Editing a nanobody against a PqqD family protein

The target was a PqqD family protein from the Cyanobacteriota/Melainabacteria group, possibly a single domain of it.

Target sequence: MMRPKRNPDVQTKMLPDGHVVIFSKQSDWAHTITPLAAIAWEFCDGEHSVDEIVSQVLAYSSDSTAAEIQPAICELLNDFAQGGLVSDTSA

Starting nanobody, numbered sequentially: QVQLQESGGGLVQAGGSLRLSCAASGRTFSTYDMGWFRQAPGKEREFVAAVSGSGGATYNADSVKGRFTISRDNAKNTVSLQMNSLKPEDTAVYYCAAAVRTSWLIRAWIYWGQGTQVTVSS

Predicted complex (target, then binder):
Amino acid sequence: MMRPKRNPDVQTKMLPDGHVVIFSKQSDWAHTITPLAAIAWEFCDGEHSVDEIVSQVLAYSSDSTAAEIQPAICELLNDFAQGGLVSDTSA
Amino acid sequence: QVQLQESGGGLVQAGGSLRLSCAASGRTFSTYDMGWFRQAPGKEREFVAAVSGSGGATYNADSVKGRFTISRDNAKNTVSLQMNSLKPEDTAVYYCAAAVRTSWLIRAWIYWGQGTQVTVSS
């Protein structure tokens, strides 16, 4: 069971439109994420499973269905891990 | 893969204008989001502005909103940053960057130019 936790070395900056910019000290990469993805990012605290994170995003999304959100958040969390932005505390 | 080369940097007085240009190599330029970041001496790198590959939508850091305009020309494989009302605080190395779209929720900025210096004197 994956419980993603934000890498403590990242720095974040919220933009006026709700996008978040993420910088990692471990690479020269930067990331920008949408406001919806920022909700998932906040729940990457090592204490929530993937299913729990999906549920939290669904609770904040007023115009999207579970069928659209669930696979998108699962892919997002994988992208976070591949980008070195989170670690998997259960892996 | 894409390679990026900035040009147009230089010395300018406060209140002046400067236009940066970035030439991209590669056949898939229109699929990348393009952007500008900057880094002042002793400071962390910061986001400046971005423009999407498909829709041309733009977004900017709050500190440059209303003063800087990003644009792209997909036929010429270039992205530009028009910088108006320059302030000494805008002094930095400016980097062109390209983002790979990994999903509709996230962009990974992984291709970077070597940077061009902008110096704004008071």

All structures and outcomes here were predicted computationally, and binding was never measured.

The first variant carried R107H, in the binder's CDR3 loop, where Arg107 made a backbone-to-backbone hydrogen bond with target Thr32. It ranked far worse than the starting design, which remained the template. The nanobody could not be placed reliably on the target, and the original backbone contact did not explain why.

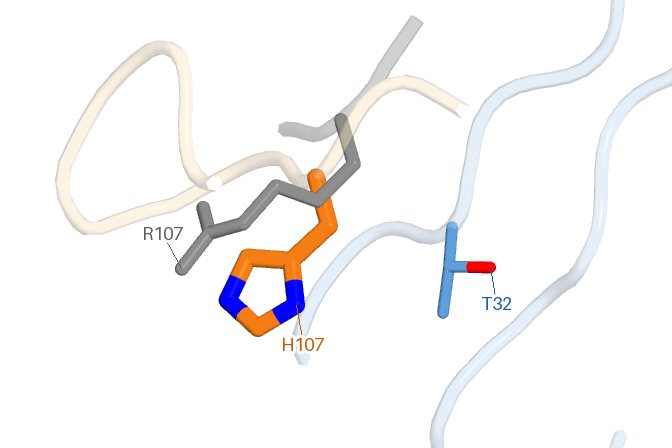
R107H beside target Thr32, with the old side chain in gray, the new one in orange and the target in blue. Each close-up shows one of several predicted models, with close polar atoms joined by dashes; the description keeps to bonds found in a majority of the models.

I110F replaced a CDR3 isoleucine that rested against target Trp29. Predicted binding was much weaker. Phe110 still touched Trp29, so the contacts left the loss unexplained.

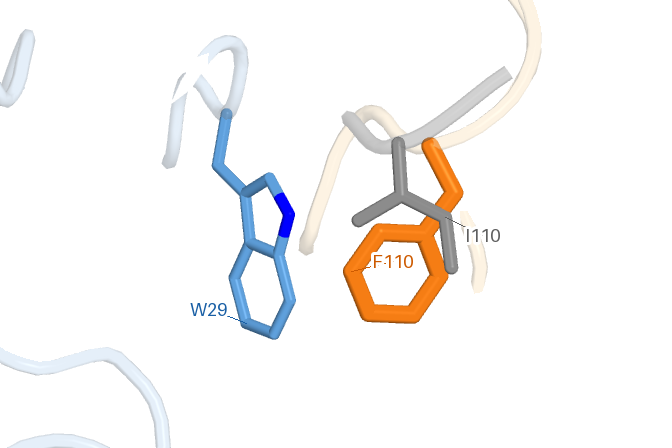
I110F beside target Trp29.

L105M changed a CDR3 leucine that lay against target Leu36, Ala37, Ala72 and Leu76 and shared a backbone hydrogen bond with Thr34. The ranking hardly moved, and the template kept leucine. Methionine preserved these contacts and added target Ile73, suggesting that a flexible hydrophobic chain fitted between the helices without improving on leucine.

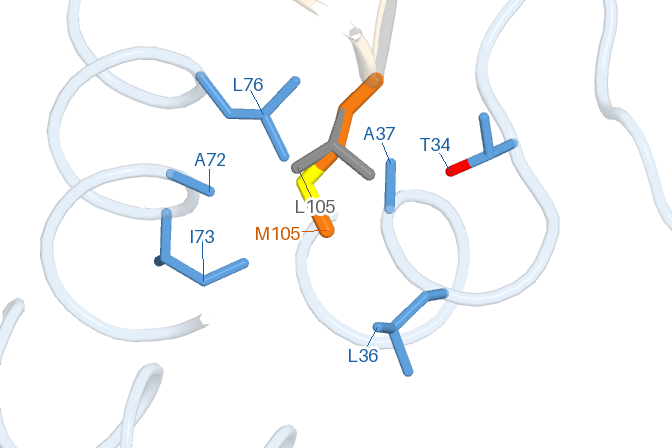
L105M among target Thr34, Leu36, Ala37, Ala72, Ile73 and Leu76.

In CDR2, Y59R replaced a tyrosine that touched target Leu15. This variant ranked better and became the template. Arg59 retained that contact, formed a salt bridge with target Asp17, and both packed against and hydrogen-bonded to His19. Arginine probably suited the site because its long stem could cover the leucine while its charged tip reached polar partners.

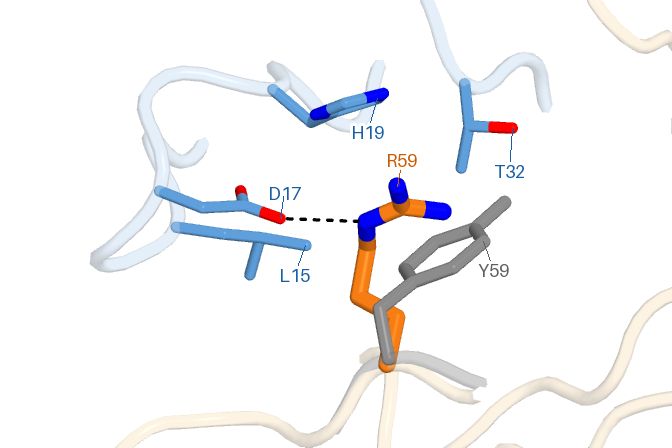
Y59R with target Leu15, Asp17, His19 and Thr32.

I110T put a smaller, more polar residue in place of the isoleucine on target Trp29. Predicted binding weakened, and the edit was dropped. Thr110 had no consistent target contact, and binder Trp109 stopped packing against target Thr32. The reduced packing may have mattered in this template.

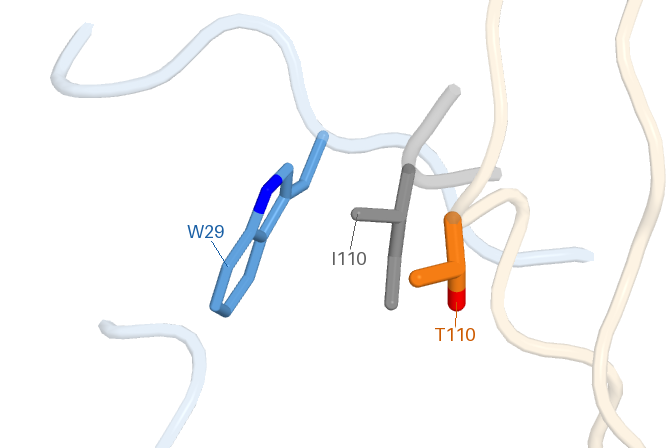
I110T beside target Trp29.

R107I exchanged the arginine whose backbone paired with target Thr32. The result was about level with the template, so arginine stayed. Ile107 kept the backbone bond and packed against Thr32, while binder Trp109 lost its own packing there, perhaps an even trade. A positive charge thus seemed unnecessary at this position, despite the result with histidine.

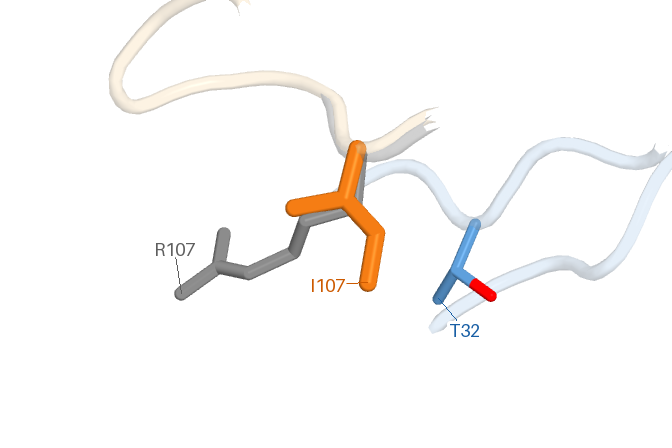
R107I beside target Thr32.

A108R lengthened a CDR3 alanine that only grazed target Trp29, Ala30 and His31. Predicted binding was stronger, and the edit joined Y59R in the template. Arg108 lay against target Trp29 and His31 and hydrogen-bonded to His31, Gln82 and the backbone of Asp79. It probably filled unused space and brought hydrogen-bond donors to groups beyond alanine's reach.

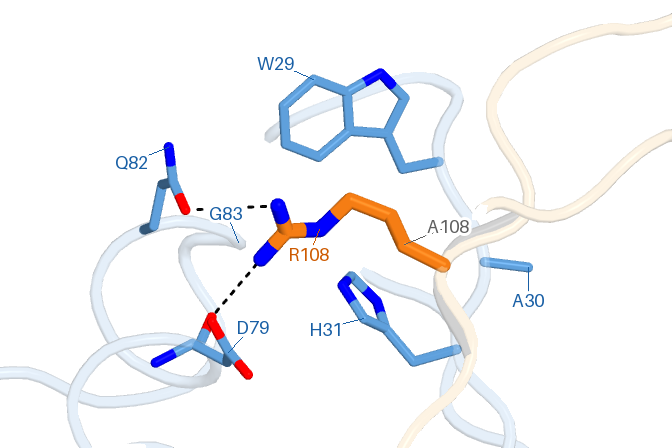
A108R with target Trp29, Ala30, His31, Asp79, Gln82 and Gly83.

T102L replaced a CDR3 threonine that hydrogen-bonded to Asp79, on a target helix. The variant ranked better and was carried forward as the template. Leu102 packed against Asp79 instead of bonding to it. An exposed hydrogen bond competes with water and may have been worth less than the packing, though the contacts alone did not settle this.

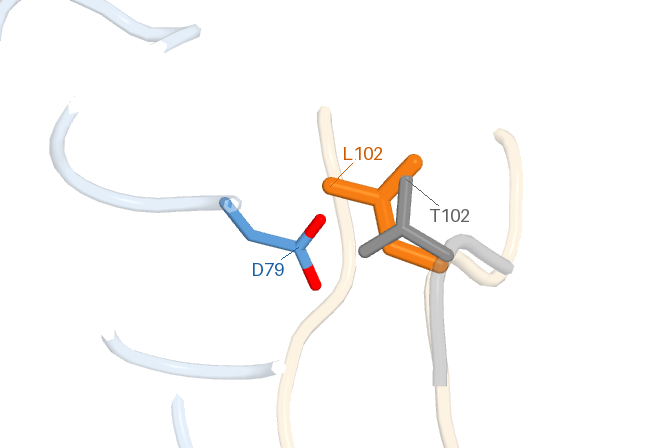
T102L beside target Asp79.

L105P put proline in place of the leucine that sat between the target's helices and paired with the backbone of its Thr34. The ranking fell sharply, and the edit was discarded. No dependable binding arrangement emerged. Proline lacks an amide hydrogen and restricts the backbone, so it plausibly disrupted both the pairing and the hydrophobic fit.

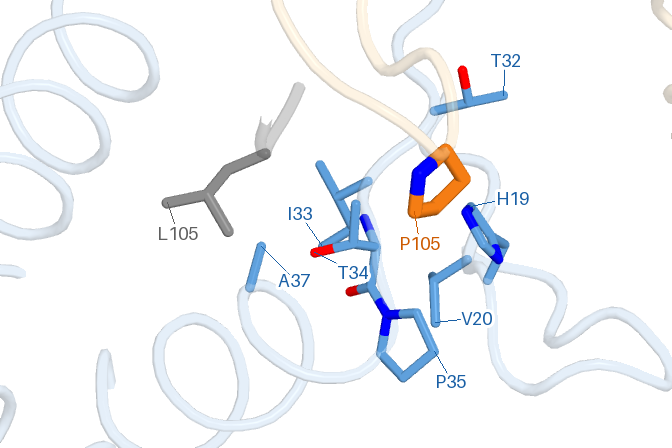
L105P laid onto the template's pose, with target His19, Val20, Thr32, Ile33, Thr34, Pro35 and Ala37.

W109E changed a CDR3 tryptophan that covered target Ala30, His31 and Thr32, with a backbone hydrogen bond to Ala30 and a further hydrogen bond to Thr32. Predicted binding was far weaker, and tryptophan stayed. The complex was too uncertain for its contacts to be read. A small, charged side chain was probably a poor substitute for a broad ring lying across this strand.

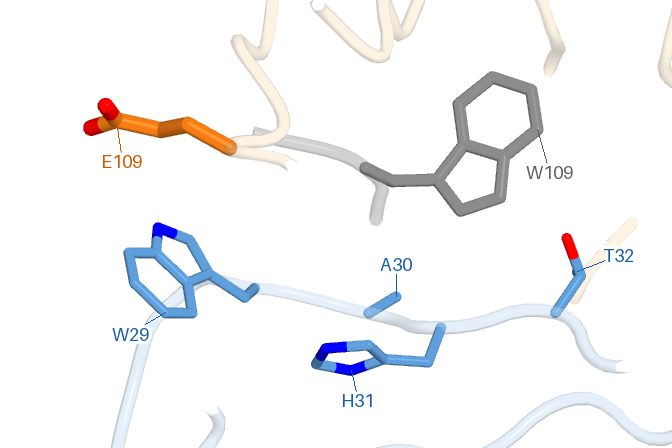
W109E laid onto the template's pose, with target Trp29, Ala30, His31 and Thr32.

W109I swapped the same tryptophan, spanning target Ala30 to Thr32, for a branched hydrophobic residue. It too ranked far worse and was set aside. Ile109 kept only the backbone bond and packing with Ala30, and binder Trp112 lost its packing against that alanine. Hydrophobicity alone apparently could not replace the ring's breadth and hydrogen bonding.

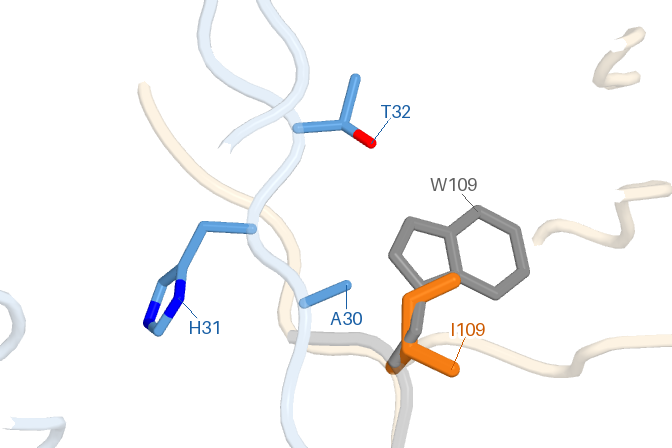
W109I with target Ala30, His31 and Thr32.

I110W placed a large aromatic residue where isoleucine met target Trp29. Predicted binding was essentially unchanged, and the template stood. Trp110 still touched Trp29; elsewhere, binder Glu44 gained a salt bridge with target Lys25, and binder Trp109 lost its packing against target Thr32. These shifts may have cancelled out. The tolerance of tryptophan also argued against bulk alone as the cause of phenylalanine's result in the starting design.

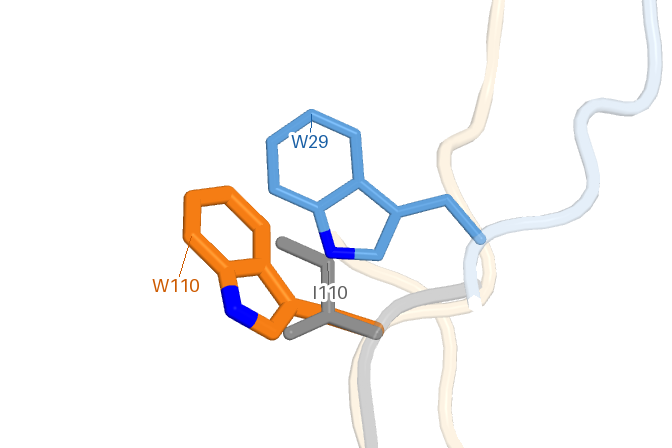
I110W beside target Trp29.

L105W enlarged the leucine surrounded by target Leu36, Ala37, Ala72 and Leu76. This variant ranked much worse and was not kept. Trp105 retained leucine's contacts and also reached target Val57, Ile69 and Ile73, but binder Trp104 lost contact with target Leu36. The ring may have crowded the pocket and displaced its neighbour, at a cost that extra contacts could not repay.

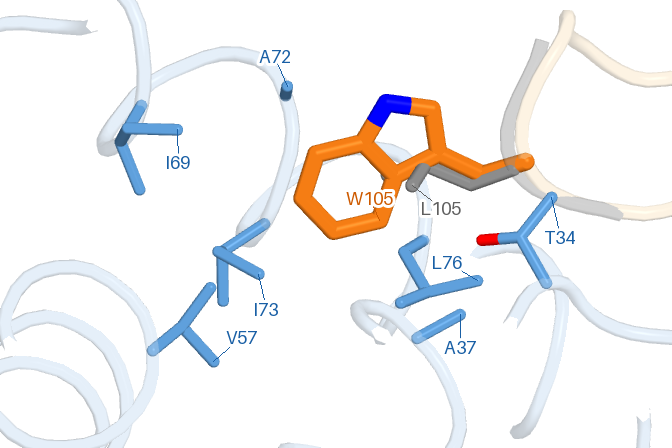
L105W among target Thr34, Ala37, Val57, Ile69, Ala72, Ile73 and Leu76.

I110L moved the branch point of the side chain touching target Trp29. The two designs ranked about equally, so isoleucine remained. Leu110 maintained the contact, as might be expected of so similar a residue, although binder Trp109 no longer packed against target Thr32.

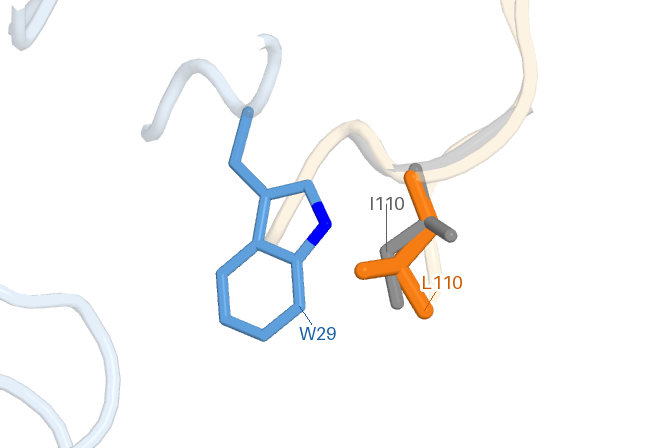
I110L beside target Trp29.

I110T was then tried in the template that had since acquired Arg108 and Leu102, where Ile110 still touched target Trp29. This time predicted binding held steady, and the template was unchanged. Thr110 stayed against Trp29, though binder Trp109 again lost its packing with target Thr32. Binder Arg108, which also touched Trp29, may have made the position more forgiving, but no variant isolated that effect.

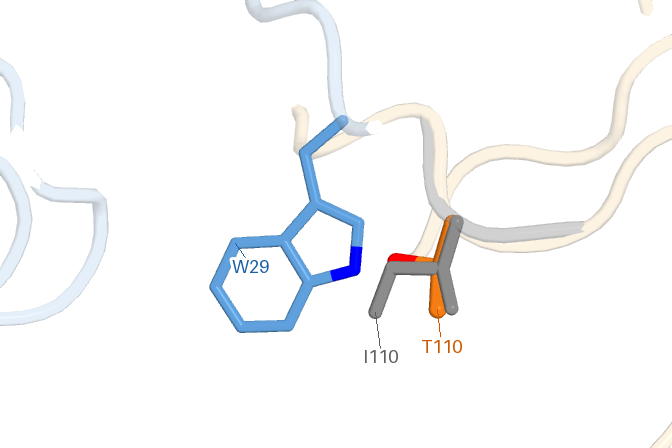
I110T beside target Trp29.

S103L replaced a CDR3 serine that, in this template, only brushed target Glu75. It ranked far worse, and serine was retained. The prediction gave no trustworthy placement for the nanobody. So slight a contact could not explain the drop; a small or polar residue may have been needed for the loop's shape.

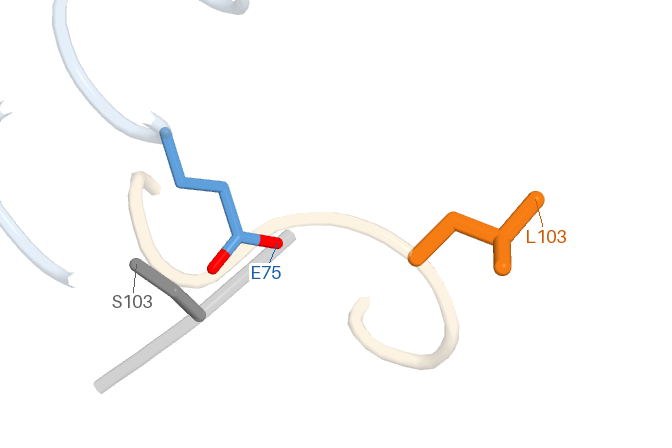
S103L laid onto the template's pose, with target Glu75.

W109L substituted leucine for the tryptophan lying across target Ala30, His31 and Thr32. Predicted binding dropped steeply, and the edit was rejected. The nanobody's position on the target was left unresolved. Like glutamate and isoleucine, leucine lacked tryptophan's flat surface and side-chain hydrogen-bond donor, the likely common cause.

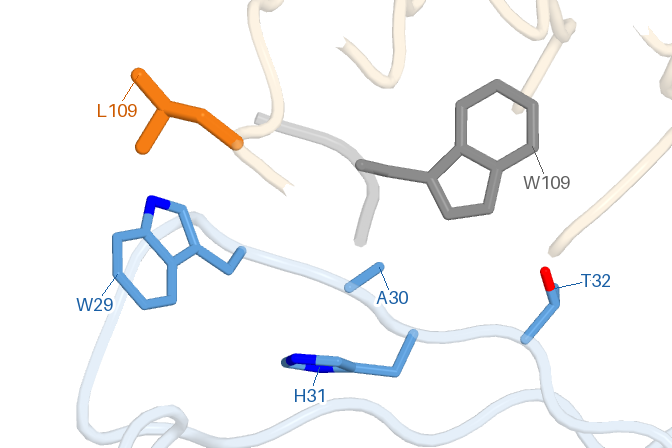
W109L laid onto the template's pose, with target Trp29, Ala30, His31 and Thr32.

The best design overall carried Y59R/T102L/A108R. It ranked far better than the starting nanobody, and its interface was predicted with confidence.

Final sequence: QVQLQESGGGLVQAGGSLRLSCAASGRTFSTYDMGWFRQAPGKEREFVAAVSGSGGATRNADSVKGRFTISRDNAKNTVSLQMNSLKPEDTAVYYCAAAVRLSWLIRRWIYWGQGTQVTVSS

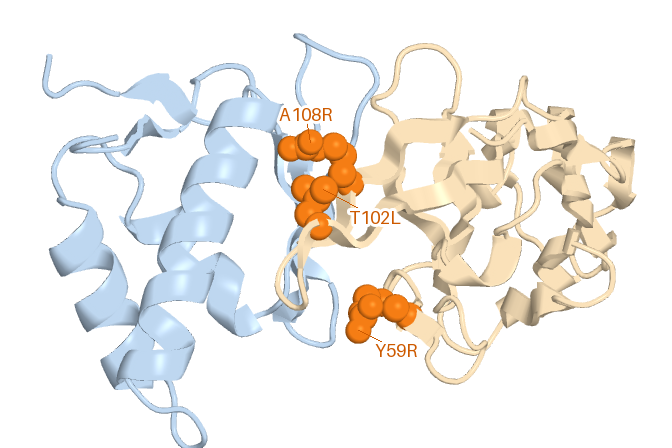
The final complex, with the target in pale blue, the binder in pale orange and the side chains changed by Y59R/T102L/A108R as orange spheres.

Against this target, the predictions favored a CDR3 whose backbone at positions 105, 107 and 109 paired with target Thr34, Thr32 and Ala30. Along that stretch they favored tryptophan at 109 and a medium-sized hydrophobic residue, leucine or methionine, at 105. Binder Trp104 and Ile106 added packing against the target's helices, while framework Phe37, Arg45, Phe47 and Trp112 covered its strands, though none of these was varied. The predicted gains came from arginine at 59, reaching target Asp17 and His19; arginine at 108, reaching target Trp29, His31 and the Asp79 backbone; and leucine at 102, against Asp79.

In the improved templates, binder position 107 accepted isoleucine, and 110 came to accept leucine, tryptophan or threonine, all without predicted benefit. The predictions disfavored proline or tryptophan at 105, leucine at 103, and glutamate, isoleucine or leucine at 109, as well as histidine at 107 and phenylalanine at 110, both tried only in the starting design.